Fitting a minibinder to an addiction module antidote protein

How does a small protein hold on to a surface where greasy and charged groups sit side by side? This site, on an addiction module antidote protein from Actinomycetota, mixes aromatic rings and aliphatic side chains with lysines and carboxylates, spread over helices and loops. A partner has to cover the oily parts without stranding the charges away from water.

The target sequence: MDLSEKYKKFDAADYLKDLDDVAAFLEGALEDSLEDPTAVPHALGIIARSQNMSELARRVGMSRDGLYKALSTDGNPTWSTILKVTNALGLRFELHSVA

The starting minibinder, 66 residues long: RVRVLFELDADGKTIIQRDENGRKVAEVPAQPGREYEFVDSEKHRYLAVPVRAKDGSIELWVRELN

This is the structural model for those sequences.
Amino acid sequence: MDLSEKYKKFDAADYLKDLDDVAAFLEGALEDSLEDPTAVPHALGIIARSQNMSELARRVGMSRDGLYKALSTDGNPTWSTILKVTNALGLRFELHSVA
Amino acid sequence: RVRVLFELDADGKTIIQRDENGRKVAEVPAQPGREYEFVDSEKHRYLAVPVRAKDGSIELWVRELN
């Protein structure tokens, strides 16, 4: 009764309440991706759990199980998959010069 | 407006806290059973406890403080 009575299991997806939250979460993962190539796929998996997975998979052209696996910690999604997922969420990448 | 988030990294070994702009503001080891306090940008306080699950993975449990 200790932790489960006063605590709940943390799931970052529970804190992604609107698209601005999702965008900020993904931007943090992009910053991490300079040192961790799994950061963006991992973040997209969390984001996908905050959404309707069946609908997202349909829009991307994948089975629900296939999308879930691709966005898991052990997944290795292609860049095409990443772009399709972000587009289906209503997001797009923007590049800004640092010079 | 994005709230301060905390998360486990992909390996489950580090708790990462981010600010409202998604920037990393803290990294602490995810030691099972140890309580870590975090504060979001709206001054909400949280306690986070890493817990070792039966499958050996680490999961994070959280409660909000007043």
């Amino acid at each position: 009764m200790d932790l489960s009575e006063k605590y709940k299991k943390f799931d970052a997806a529970d804190y992604l309440k609107d698209l601005d939250d999702v965008a900020a979460f993904l931007e943090g993962a992009l910053e991490d991706s300079l040192e961790d190539p799994t950061a963006v796929p991992h973040a997209l998996g969390i984001i996908a759990r905050s959404q309707n997975m069946s609908e997202l998979a349909r829009r991307v052209g994948m089975s629900r199980d296939g999308l879930y696996k691709a966005l898991s910690t052990d997944g290795n999604p292609t860049w095409s998959t990443i772009l399709k997922v972000t587009n289906a969420l209503g997001l797009r990448f923007e590049l800004h010069s640092v010079a | 407006r994005v709230r301060v988030l905390f998360e486990l990294d992909a390996d489950g070994k580090t708790i990462i806290q981010r600010d409202e702009n998604g920037r990393k503001v803290a990294e602490v080891p995810a030691q099972p059973g140890r309580e870590y306090e975090f504060v979001d940008s709206e001054k909400h306080r949280y306690l986070a406890v890493p817990v070792r699950a039966k499958d050996g993975s680490i999961e994070l449990w959280v409660r909000e403080l007043n």

Every structure and binding effect described here came from computation, and none from experiment. Each round tried a replacement on the best design so far, the current lead. At the outset that was the starting design, which the model could not place on the target with any certainty.

The first round tried R63P, in the binder's sixth strand, where Arg63 had no contacts that could be trusted. Per the model, R63P probably impaired recognition of the target, and it was dropped. The variant had no reliable placement either. Proline lacks a backbone NH and suits strands poorly, which may explain the result.

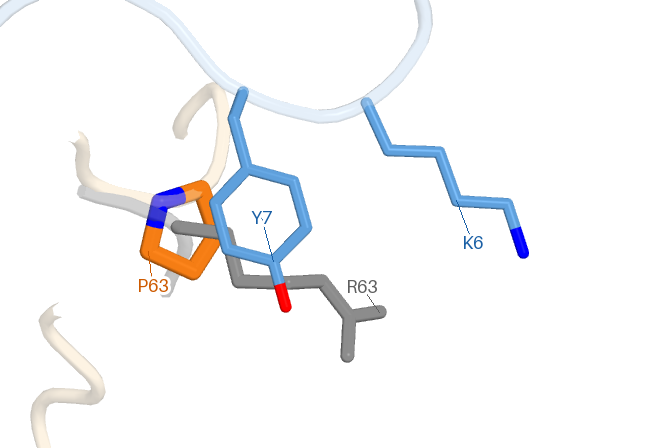
R63P beside target Lys6 and Tyr7, with the old side chain in gray, the new one in orange and the target's residues in blue. The close-ups each come from a single predicted structure, whose polar contacts are dashed; the discussion ignores those that don't recur across predictions.

Next came F6L, in the first strand, where the partners of binder Phe6 were likewise unknown. The complex bearing F6L was predicted to be about as tight as with the current lead, so phenylalanine stayed. The placement remained uncertain, and leucine may simply have been a passable hydrophobic substitute.

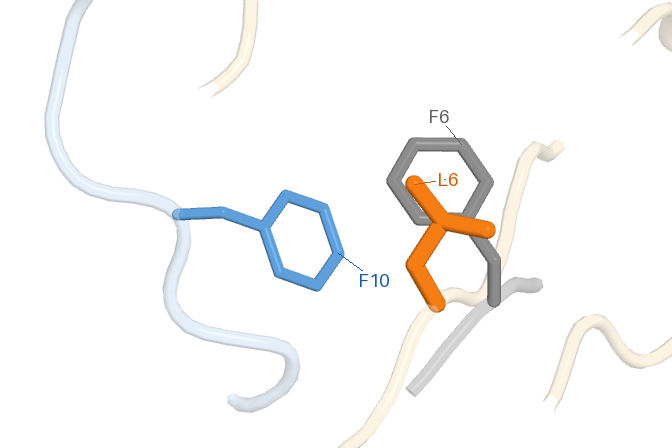
F6L beside target Phe10.

Round three took R1S to the binder's N-terminus, where Arg1 had no assignable contacts. Here, predicted binding improved, and the variant became the current lead. The binder now had a credible position on the target, although Ser1 itself touched nothing consistently. Shedding a long, charged side chain may have eased the approach, but the contacts did not show how.

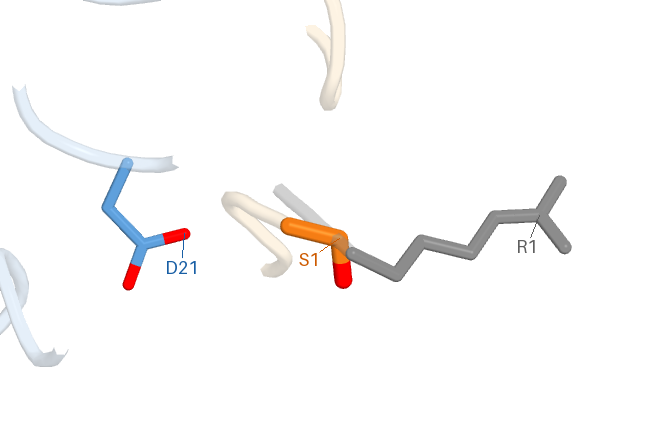
R1S beside target Asp21.

E20R then reversed a charge in a binder loop, where Glu20 just grazed target Ala24. The E20R variant showed reduced binding in the prediction and was set aside. It no longer had a well-defined position. So faint a contact hardly explains that, though a cation may have been unwelcome near the binder's own arginines.

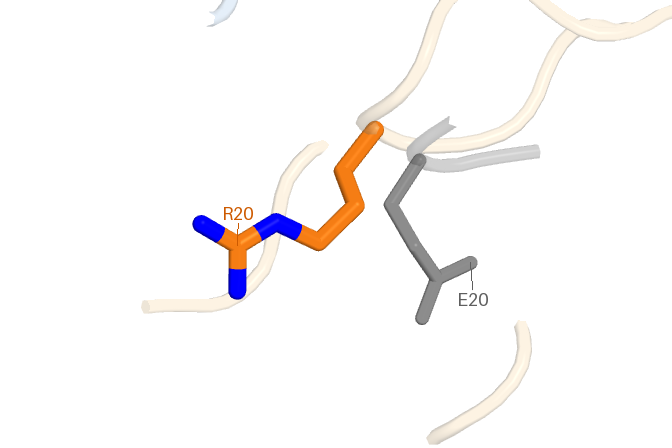
E20R laid onto the earlier design's pose, with no target residue close enough to draw.

In the sixth strand, binder Glu59 lay against target Lys9 and formed a salt bridge with it. E59T, applied to this binder, yielded a looser predicted complex, so glutamate was retained. The variant could not be placed reliably. Threonine is short and neutral, and presumably could replace neither the charge pairing nor the contact along the lysine.

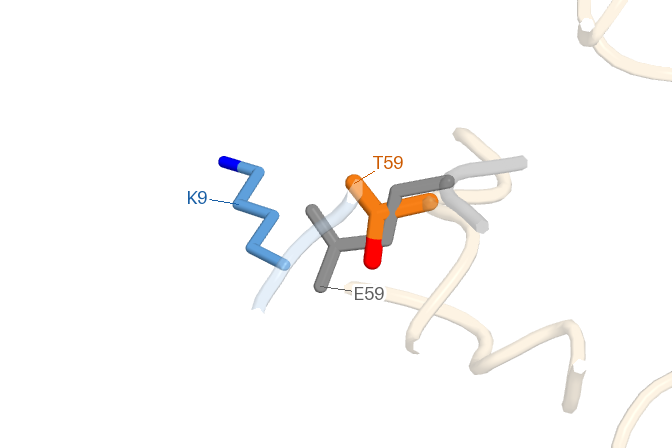
E59T beside target Lys9.

Round six tried V51M in the fifth strand, where binder Val51 only brushed target Leu3. Per the model, V51M probably left recognition of the target intact, and the current lead stood. The longer methionine did settle against Leu3, but extra contact at this spot apparently counted for little.

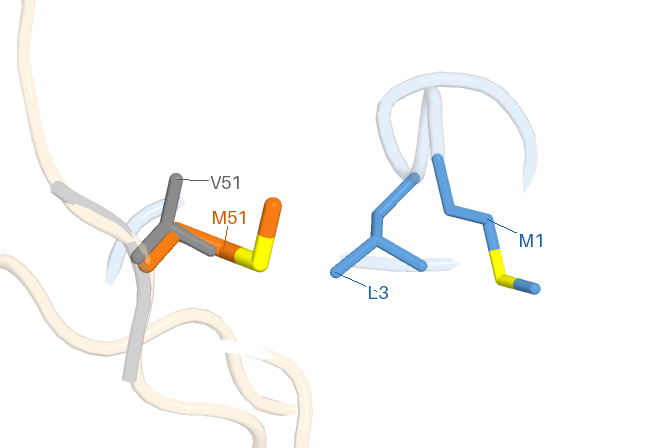
V51M beside target Met1 and Leu3.

L5W followed, in the first strand, where binder Leu5 nestled against target Ala12, Tyr15 and Phe25. The complex with L5W was likely looser than with the current lead, according to the prediction, and leucine stayed. The model lost its certainty about the binding position. A rigid indole was probably too large for the space among those helical residues.

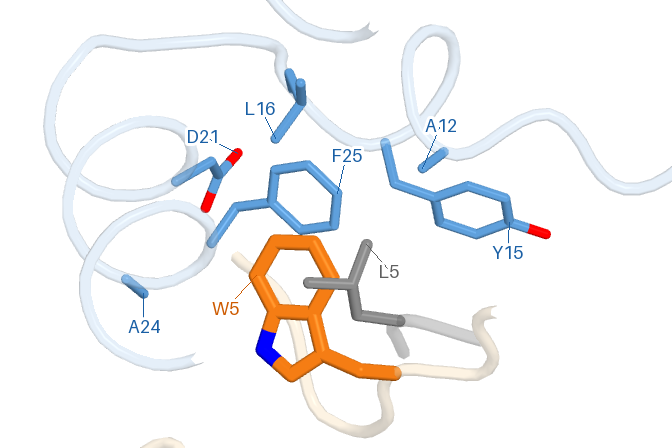
L5W among target Ala12, Tyr15, Leu16, Asp21, Ala24 and Phe25.

Round eight turned to E35K, in a loop where binder Glu35 made a hydrogen bond to target Tyr7. With this replacement, computed binding suffered, and it was not kept. No dependable arrangement emerged. A carboxylate can accept a hydrogen bond from a tyrosine hydroxyl and a lysine ammonium group cannot, which offers a plausible reason.

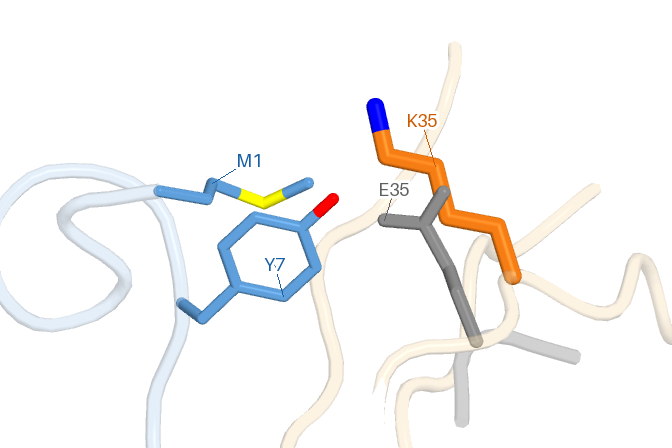
E35K beside target Met1 and Tyr7.

Back in the first strand, L8W replaced binder Leu8, whose backbone was hydrogen-bonded to target His42. The L8W variant showed greatly reduced predicted binding and was discarded. Its position on the target became uncertain. Since the original contact ran through the main chain, the side chain may have mattered indirectly, by holding the strand in shape.

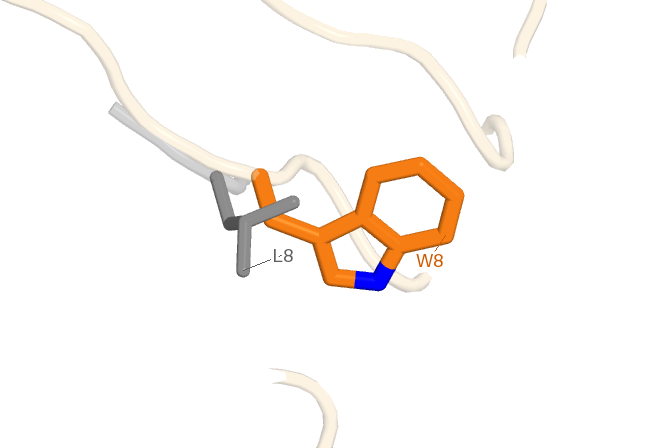
L8W laid onto the earlier design's pose, with no target residue near enough to show.

L8Q put a polar side chain in place of the same leucine, with its backbone link to target His42. This replacement yielded a looser binder in the model, though the drop was smaller than with tryptophan, and Leu8 remained. Again there was no settled placement. Together, the two variants suggested that the binder's fold wants something both nonpolar and modest in size here.

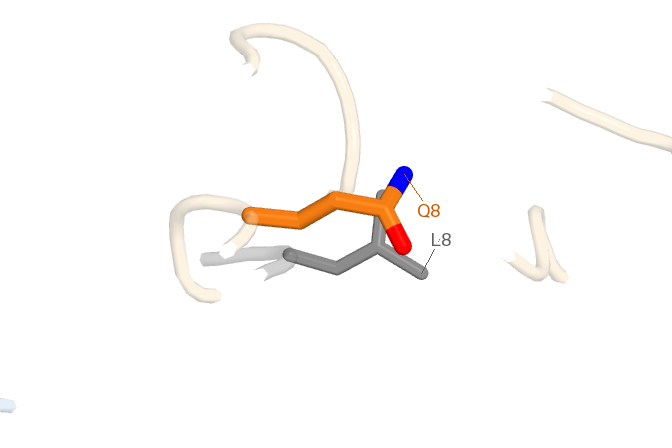
L8Q, with no target residue within drawing range.

Round eleven tried W61D in the sixth strand, where binder Trp61 rested against target Leu3, Tyr7, Lys8 and Lys9. Per the model, W61D probably impaired recognition severely, and tryptophan was kept. The variant found no convincing position. Nearby lysines might seem to invite an aspartate, but a small anion could hardly replace a broad ring covering leucine, tyrosine and the hydrocarbon parts of those lysines.

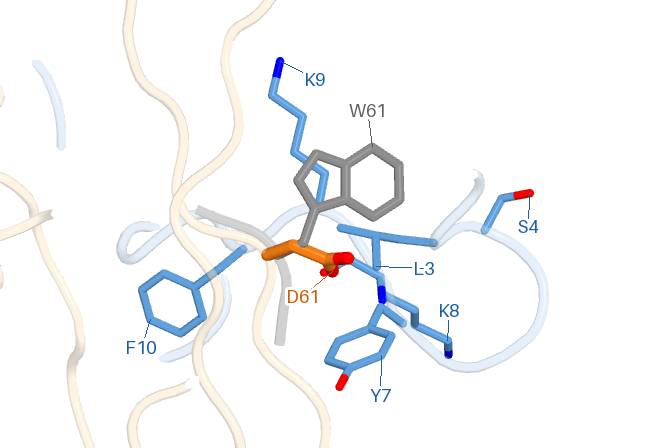
W61D laid onto the earlier design's pose, with target Leu3, Ser4, Tyr7, Lys8, Lys9 and Phe10.

F6Y added a hydroxyl to binder Phe6, which in the current lead leaned on target Phe10. The modelled complex bearing F6Y was likely looser, so the replacement went no further. Its arrangement was unresolved. Given that leucine had been tolerated earlier, the trouble was perhaps a polar tip in nonpolar surroundings.

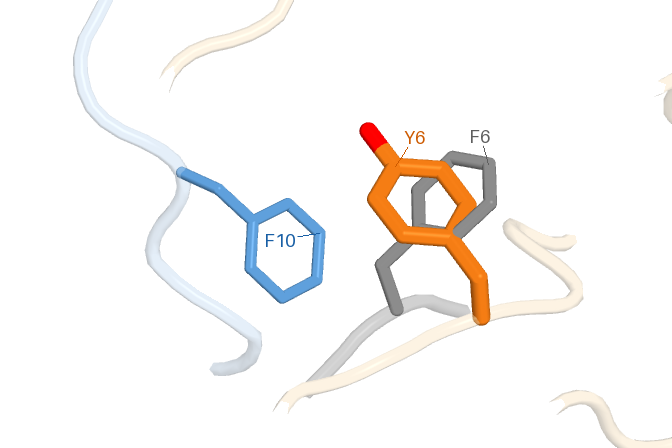
F6Y beside target Phe10.

V4T altered the loop just before the first strand, where binder Val4 had no lasting contact with the target. As for binding, the prediction improved, and V4T joined R1S in the current lead. Thr4 made no lasting contact either, but the interface shifted around it. Binder Val2 met target Tyr15, binder Leu5 reached target Phe10, and binder Arg18 moved from target Gly28 to Phe25. Binder Leu60 lost its side-chain contact with Phe10, and binder Glu7 no longer sat near the like charge of target Asp32. Threonine has nearly valine's shape with added polarity, so the benefit plausibly came from this resettling.

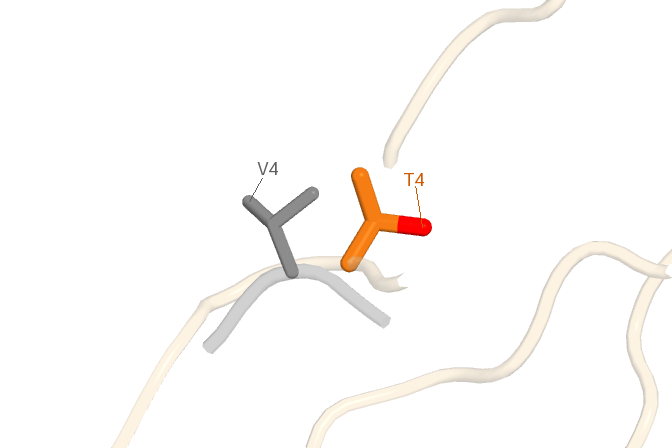
V4T, with no target residue close enough to draw.

Round fourteen tried E7H in the first strand, where binder Glu7 lay against target Phe25. The E7H variant showed much better predicted binding and became the current lead. His7 kept the contact with Phe25 and added target Ile46. A flat, largely neutral ring probably suited this hydrophobic patch far better than a carboxylate, which is costly to take out of water.

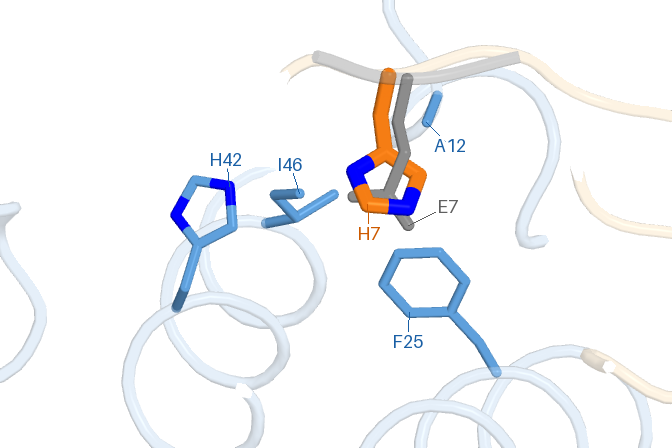
E7H among target Ala12, Phe25, His42 and Ile46.

L5I changed the branching of binder Leu5, which now touched target Phe10, Ala12 and Phe25. Applied to this binder, it yielded a design predicted to be about equivalent, and leucine stayed. Ile5 kept Ala12 but traded both phenylalanines for Tyr15. Elsewhere, binder Arg18 gained a hydrogen bond to the backbone of target Gly28, while binder Ser1 lost a backbone hydrogen bond to target Asp21. The changes seemed to cancel, consistent with a site that accepts leucine-sized side chains but not tryptophan.

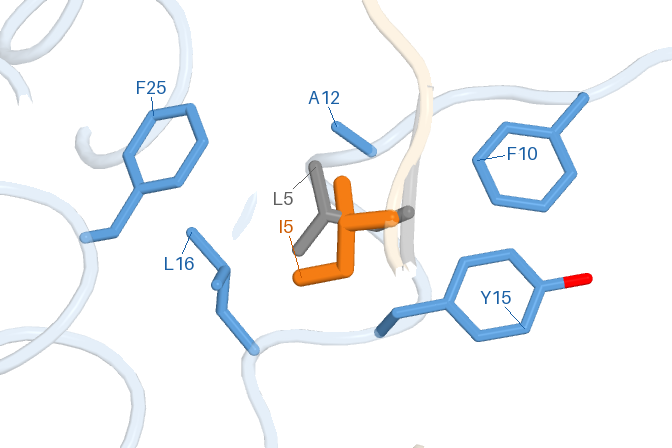
L5I among target Phe10, Ala12, Tyr15, Leu16 and Phe25.

A26S fell in the third strand, where binder Ala26 had no regular partner on the target. Per the model, A26S probably left recognition unchanged, and it was not adopted. Serine found no partner either, as one might expect of a small change away from the interface.

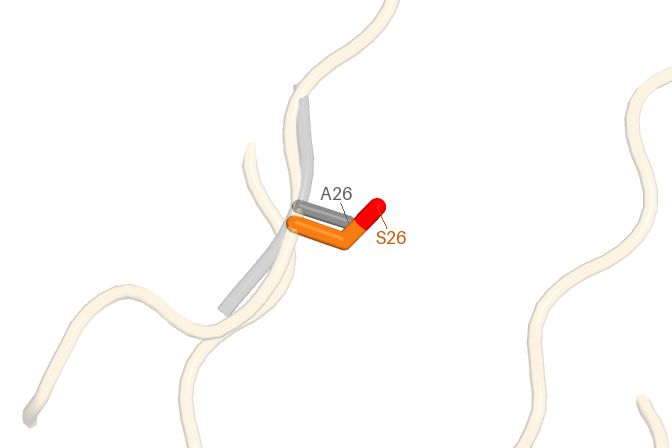
A26S, with no target residue near enough to show.

F6I returned to binder Phe6 and its contact with target Phe10. The complex bearing F6I was predicted to be far looser than with the current lead, and it was rejected. Ile6 still touched Phe10, but its neighbors lost ground: binder Leu5 left Phe10, and binder His7 left target Ile46. The backbone hydrogen bond to target Asp21 passed from binder Ser1 to Val2. A new salt bridge from binder Lys24 to target Asp32, and the return of binder Leu60 to Phe10, did not compensate. Branching next to the backbone may have nudged the strand out of position. That would fit leucine's milder effect, although leucine was tried only in the uncertainly placed starting design.

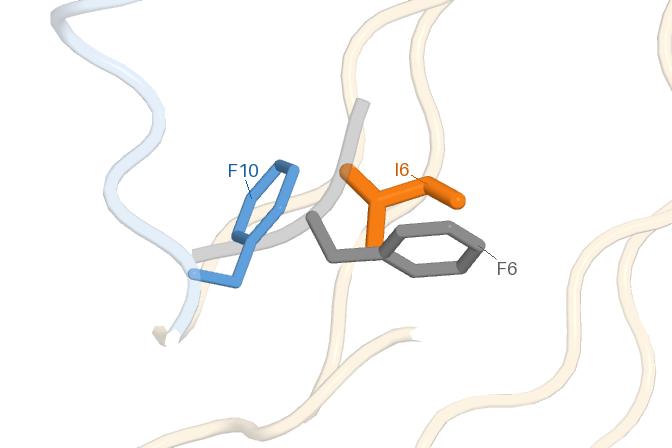
F6I beside target Phe10.

The best design overall was R1S/V4T/E7H, predicted to bind far better than the start and modelled with a confident interface.

Its sequence: SVRTLFHLDADGKTIIQRDENGRKVAEVPAQPGREYEFVDSEKHRYLAVPVRAKDGSIELWVRELN

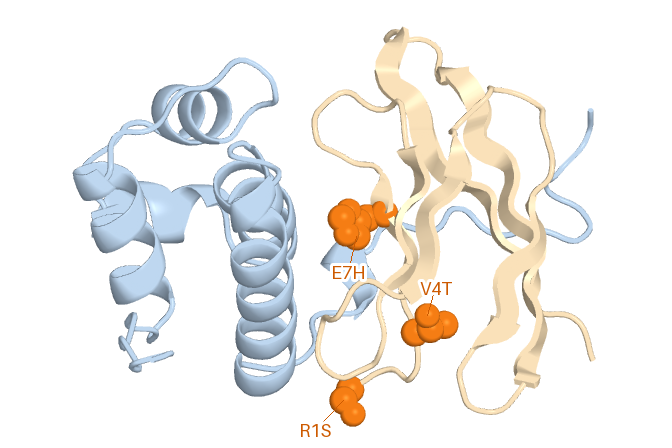
The whole final complex, with the target in pale blue, the binder in pale orange and the side chains that differ from the start as orange spheres.

So what does this target want? The predictions favor a binder that grips it mainly with two strands. On the first, they favor a medium aliphatic side chain at position 5 against target Phe10, Ala12 and Phe25, phenylalanine at 6 against Phe10, and histidine over glutamate at 7 against Phe25 and Ile46. Leucine is preferred at 8, where the backbone bonds to target His42. On the sixth strand, they favor tryptophan at 61 across the target's Leu3 to Lys9 stretch, and glutamate at 59 for Lys9. Between and beyond these, binder Leu60 and Val62 pair backbone to backbone with target Phe10 and Lys8.

Around that core, the predictions favor glutamate at binder position 35 for target Tyr7, serine at 1 and threonine at 4, while 26 and 51 were indifferent to the replacements tried. They argue against tryptophan at 5 or 8, polar replacements at 6, 8 or 61, isoleucine at 6, proline at 63, and charge reversal at 20 or 35.